Minibinder design against a Verrucomicrobiota anti-sigma factor antagonist

The target is an anti-sigma factor antagonist from Verrucomicrobiota, possibly a single domain of the full protein. The site combines helical surface with neighboring loops and mixes hydrophobic and charged side chains.

Target sequence: MIEIERPIFSLARRREMHHSRLLTNMSLPSPRNVLPLEGQIDLNVSAKVADSLAQLIKEKPARLVVDLSGVNYIDSSGLAVLINGMRDMEDFGGIFILAGVRDEVRPILESARLENFFLIFPSVDEALAAP

The starting design is an 85-residue minibinder with two helices: DDEDDDDDEDRDEREIEDLEQILPIIREIMERRERRARRAGRNLGPDERREIARIQRRRNRQAYKIYRAFKRLLEQLERRRRRRQ

A model of the two together, with the target as the first chain:
């Protein structure tokens, strides 16, 4: 059987070298339990994203929204971080939400079959307003 | 134009590591969802328990499909690695 693997992880190495600036992705924590991310979410930044998620999750918010509207790529390291965050939120009954998934990222989620695994809204405002 | 031979091997190793991390997390998600569904139904009537169980089974079916797809990808990458040695 020929598996059609999208290039989900094919750019991780090159993007890693290209995006060595780690601080721009998480420089402004949100007071409303929103974590805005920018650029490529790969091995270079995944530890910092995980740390930021852990800090927000420690407060056990009812909702945690990861804003992906500035994100143009995510690799397996980034996916692992997001899946781990959803697990941690679900552990105490919180809701883990992705918002603003762009056209560059949506196929990555679809090829990994994650588009129905995560709760996804078009925007942060919609994610916060939902019942 | 020697762009990707070493990069392909490094990418494969990184994907193996990430998949080895992801697979147990997905399994844990499925187990925790089952535990929560059992707790949620303890003080409810039979109709409510059946509905909770139906929703839980649907959610875990999706997680299991993802688990199987990632497991197959991991096995393919591991076979490629072994052939290189």

All structures here are computer models, and every effect on binding is predicted from them rather than measured. Each mutant is compared with the template, the best design up to that point. At the start, binder helix 1 runs from target L43 past S76, I83 and R87 to E90 and D91, while helix 2 lies against target A112, R113, L114 and F117.

The mutant E3→S/D4→S/D7→P/A63→D brings a fall in predicted affinity. Binder positions 3, 4 and 7 have no stable hold on the target, but A63 in helix 2 rests against target F117. An aspartate there would put a charge against an aromatic ring, which may be the cost, although the other swaps could contribute. The mutant cannot be placed reliably, and the starting design remains the template.

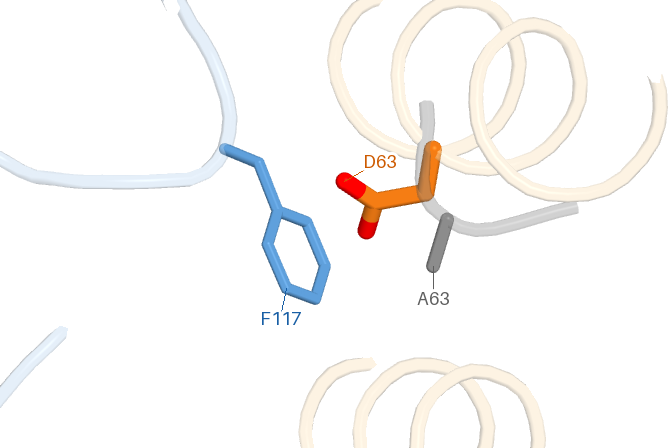
Binder A63→D beside target F117, with the old side chain in gray, the new one in orange and target residues in blue. Each close-up shows one of several predicted models, with close polar atoms joined by dashes; some don't hold up in repeat predictions, and the text doesn't count them.

With A53→E, predicted affinity rises sharply. Neither alanine nor glutamate makes lasting contact with the target from this helix 2 position. The binder shifts, however, and helix 1 gains hydrophobic packing: I22 on target L79, I26 on F117 and I29 on M86. That closer fit may account for the gain, though the contacts do not show how the swap produces it. This mutant becomes the template.

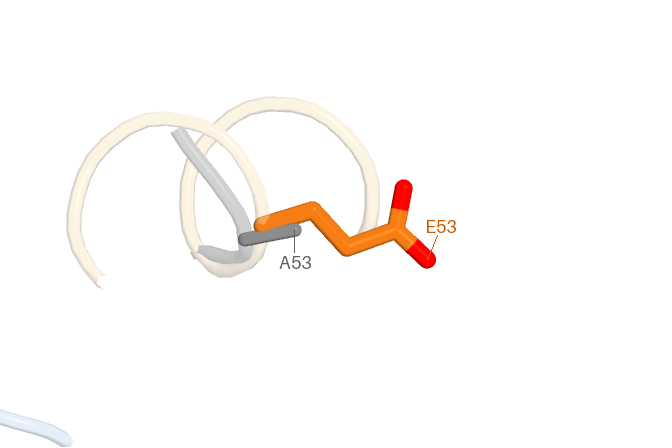
Binder A53→E, with the old binder superimposed on the new pose and no target residue near enough to draw.

Predicted affinity falls steeply with R33→I. In the template, this helix 1 arginine forms a salt bridge with target E90. Isoleucine is short and uncharged, and the mutant finds no dependable binding position. Because the swap comes alone, it suggests that the charge pair matters. R33 stays.

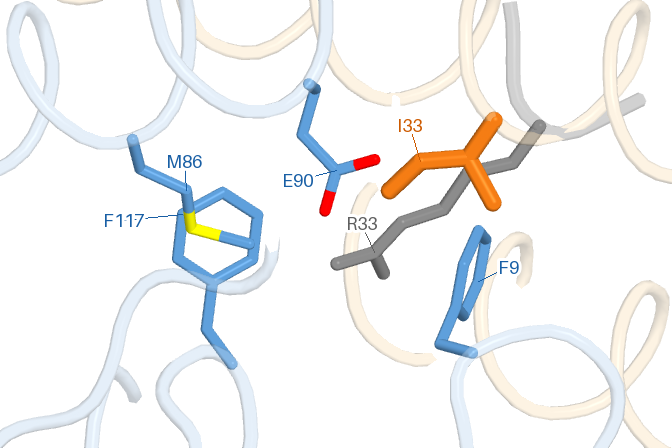
Binder R33→I with target F9, M86, E90 and F117.

R14→S/R32→D gives a large fall in predicted affinity. Binder R14 lies against target L43, pairs with D75 and hydrogen bonds to S77, whereas serine only grazes L43. At position 32, a salt bridge to target D91 gives way to two neighboring negative charges. Binder D18 also loses a hydrogen bond to S77, and Q62 leaves target N116, although R36 gains a salt bridge to E90. Either swap could be responsible, and neither is kept.

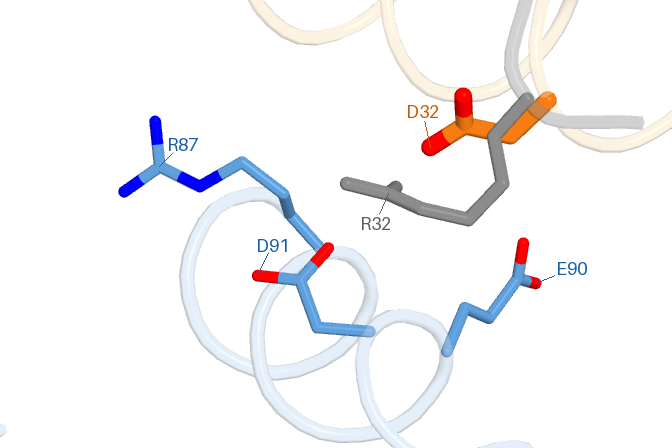
Binder R32→D with target R87, E90 and D91.

For I22→M/L73→H, predicted affinity rises. Methionine covers the same target residues as isoleucine, L79, A80 and I83, and its flexible chain may fit that hydrophobic patch better. In helix 2, L73 only brushes target S111 and A112, and histidine has no consistent contact in this model. The contacts do not settle which swap helps, and both enter the template.

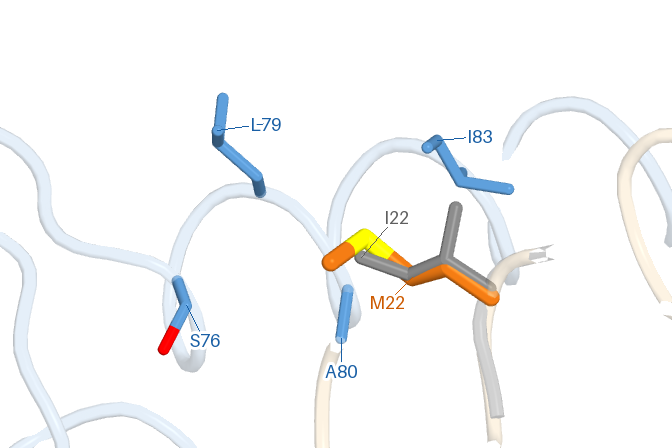
Binder I22→M with target S76, L79, A80 and I83.

I25→Y sends predicted affinity down sharply. Binder I25 sits against target I83 and R87, where the two helical surfaces meet. The tyrosine mutant has no well-defined pose, plausibly because a large, rigid ring does not fit a space suited to an aliphatic side chain. The template is unchanged.

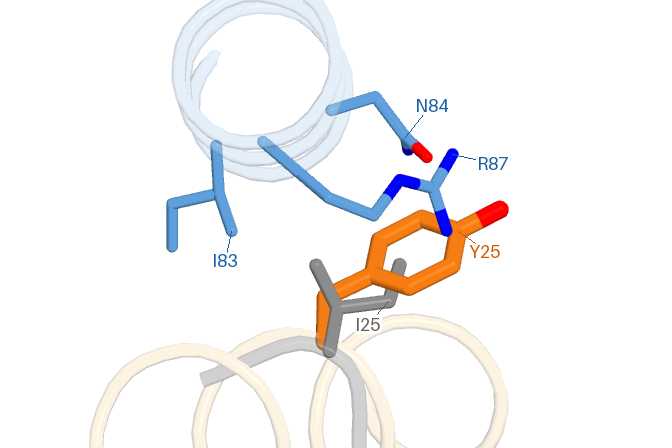
Binder I25→Y, superimposed on the earlier pose, with target I83, N84 and R87.

On making E15→F, predicted affinity falls a long way. The binder glutamate is at the rim of the interface, only just reaching target S76, yet the mutant cannot be docked with confidence. A bulky ring may crowd this polar edge, but so light a contact does not explain the size of the loss. E15 is retained.

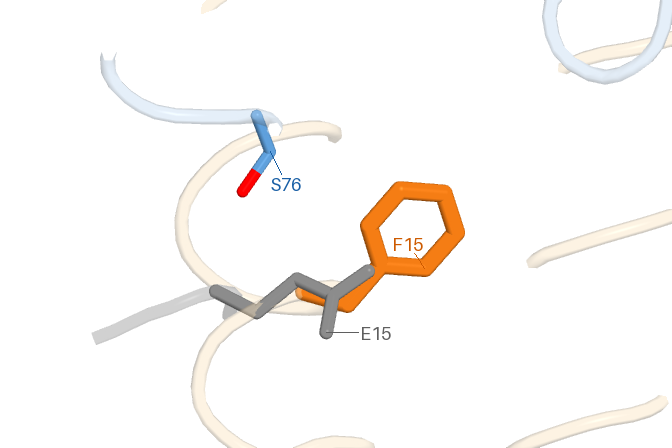
Binder E15→F beside target S76.

D18→Y/R33→L makes predicted affinity fall heavily. Binder D18 hydrogen bonds to target S76 and S77, including the S77 backbone, a job well suited to a small carboxylate and poorly to tyrosine. Leucine at 33 cannot form the salt bridge to target E90. No reliable complex emerges, and since losing R33 was already costly alone, the share due to D18→Y is unknown. Both swaps are dropped.

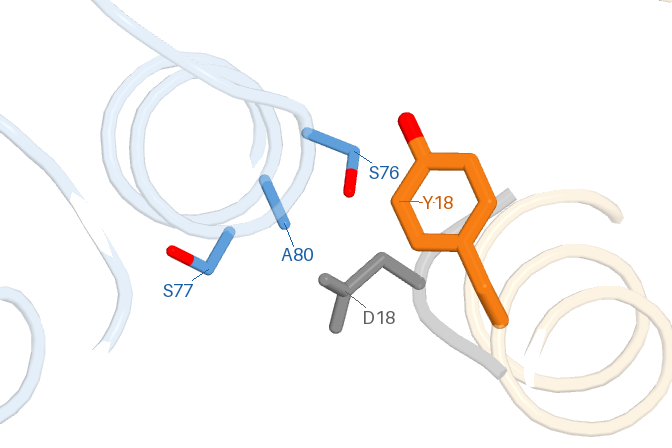
Binder D18→Y with target S76, S77 and A80.

Predicted affinity rises with I25→L/R32→I/K65→A/I66→V. Binder L25 keeps target I83 and R87 and also reaches N84. I32 gives up the salt bridge to D91 but lies across R87, E90 and D91, so a charge is evidently not essential there. In helix 2, A65 still touches target R113 without lysine's like charge, and V66 preserves the packing on R113, L114 and F117.

Nearby, binder R33 settles against target E90 and A63 against F117, while R36 trades a hydrogen bond to the E90 backbone for contact with G93. Binder E28 stops packing on R87 but also escapes the like charge of D91. Less repulsion and better packing are plausible causes, though no single swap can take the credit. All four join the template.

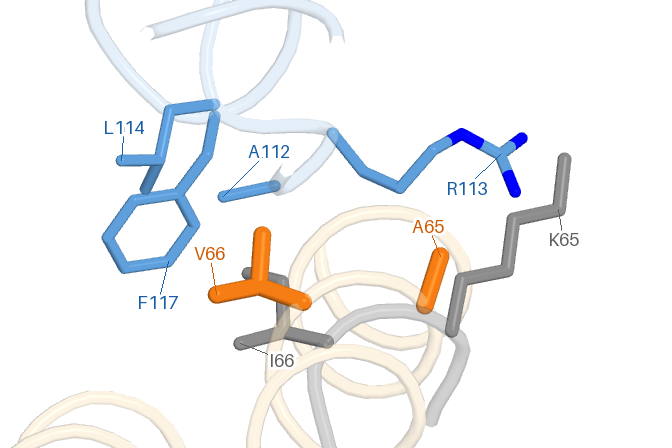
Binder I66→V and K65→A, with the old binder superimposed on the new pose, near target A112, R113, L114 and F117.

I26→V leaves predicted affinity about where it was. Binder I26 spans target I83 and F117, and the shorter valine reaches only F117. A little trimming seems tolerable, perhaps because other binder residues still cover I83. The template keeps isoleucine.

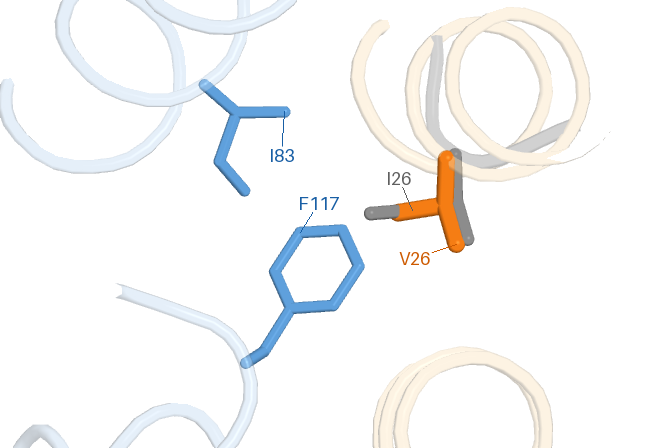
Binder I26→V with target I83 and F117.

With D5→R, predicted affinity holds steady. This position near the binder's N terminus has no persistent target contact with either side chain, which probably explains why reversing its charge matters so little. The swap is not adopted.

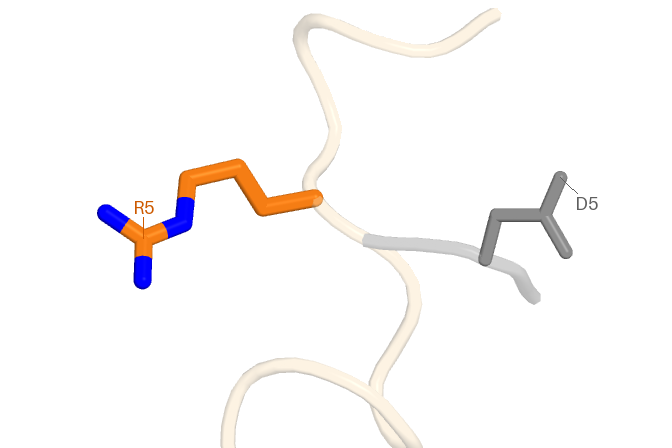
Binder D5→R, with the old binder superimposed on the new pose and no target residue within drawing range.

After I29→A, predicted affinity falls drastically. Binder I29 nestles among target M86, R87 and F117, bridging both helical parts of the site. Alanine would leave much of that space empty, and the mutant has no trustworthy pose. This single swap points to a need for hydrophobic bulk here, and I29 remains.

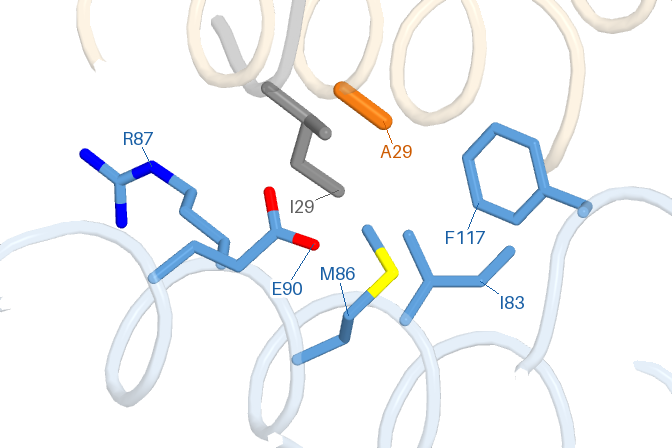
Binder I29→A with target I83, M86, R87, E90 and F117.

E15→L/E28→P/R33→Q/F70→L produces a steep fall in predicted affinity. In the template, E15 skims target P7, F9 and S76, E28 pairs with R87, R33 pairs with E90, and F70 packs among F9, I83, A112 and L114. The swaps remove the charges behind those salt bridges, shrink the hydrophobic side chain at 70 and put a proline inside helix 1. The binding mode becomes uncertain, the causes cannot be separated, and the mutant is set aside.

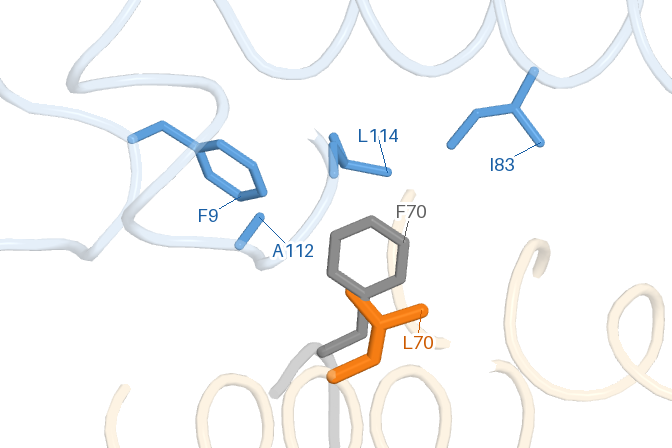
Binder F70→L, superimposed on the earlier pose, with target F9, I83, A112 and L114.

Predicted affinity is essentially unchanged by R33→K/Q62→V. Lysine keeps the salt bridge to target E90, consistent with positive charge being what position 33 needs. Binder V62 touches target N116, as glutamine did, and adds F117. The pose shifts, with I32 losing R87 and D91, and R36 leaving G93 to hydrogen bond with the E90 backbone. Gains and losses may cancel, and the template stands.

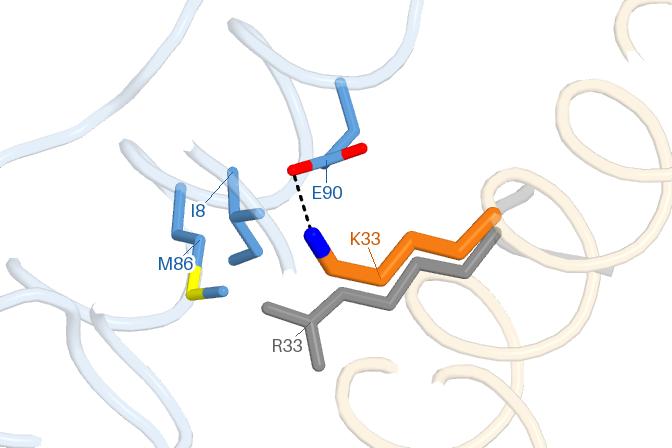
Binder R33→K, with the old binder superimposed on the new pose, near target I8, M86 and E90.

For R14→N/L19→P/I26→E/F70→W, the fall in predicted affinity is large. Binder R14 rests on target L43, L19 on F9, I26 on I83 and F117, and F70 among F9, I83, A112 and L114. Proline could distort helix 1, glutamate brings charge to a hydrophobic patch, and tryptophan may be too big. With no convincing pose to distinguish these possibilities, no one swap can be blamed. None is carried forward.

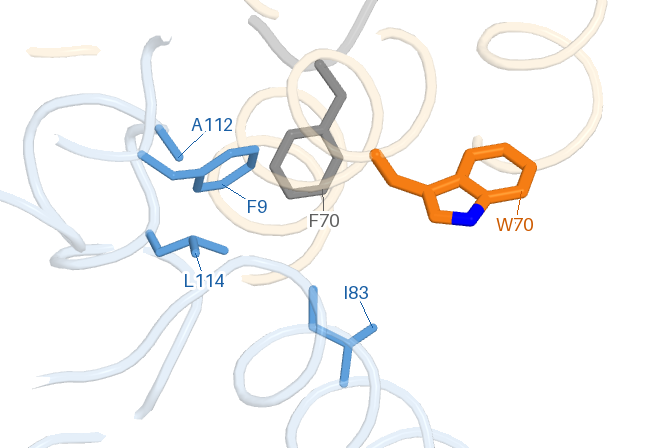
Binder F70→W, superimposed on the earlier pose, with target F9, I83, A112 and L114.

R81→I makes no appreciable difference to predicted affinity. The position is near the far end of binder helix 2, and neither side chain engages the target in a lasting way. The template keeps R81.

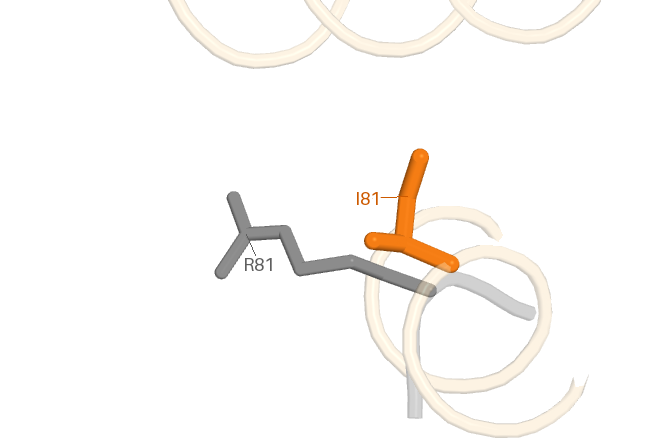
Binder R81→I, with no target residue close enough to show.

The best design overall carries I22→M/I25→L/R32→I/A53→E/K65→A/I66→V/L73→H. Its predicted affinity is far above that of the start, and its interface is modelled with confidence. In this model, binder H73 lies against target P7, I8 and F9 and hydrogen bonds to the I8 backbone.

Final sequence: DDEDDDDDEDRDEREIEDLEQMLPLIREIMEIRERRARRAGRNLGPDERREIERIQRRRNRQAYAVYRAFKRHLEQLERRRRRRQ

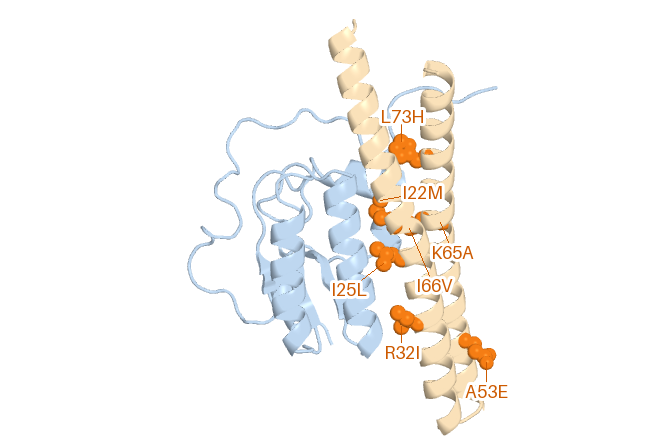
The whole final complex, with the target in pale blue, the binder in pale orange and side chains that differ from the start as orange spheres.

The predictions favor a binder that covers the target's hydrophobic center with medium-sized nonpolar side chains: M22 on L79, A80 and I83, leucine or isoleucine at 25, isoleucine or valine at 26, and I29 against M86 and F117. Helix 2 completes the surface with A63, V66 and F70 around target F117, L114 and A112, though these positions were only changed alongside others. At the polar edges, the favored models place binder D18 at target S76 and S77, E28 at R87, and arginine or lysine at 33 facing E90. They also retain E53, whose benefit appears indirect.

The single swaps argue against aromatic rings at binder positions 15 and 25, shrinking 29 to alanine, and removing the positive charge at 33. With less certainty, the combined mutants suggest avoiding like charges opposite target D91 and R113, acidic side chains against F117, and prolines within the interface stretch of helix 1.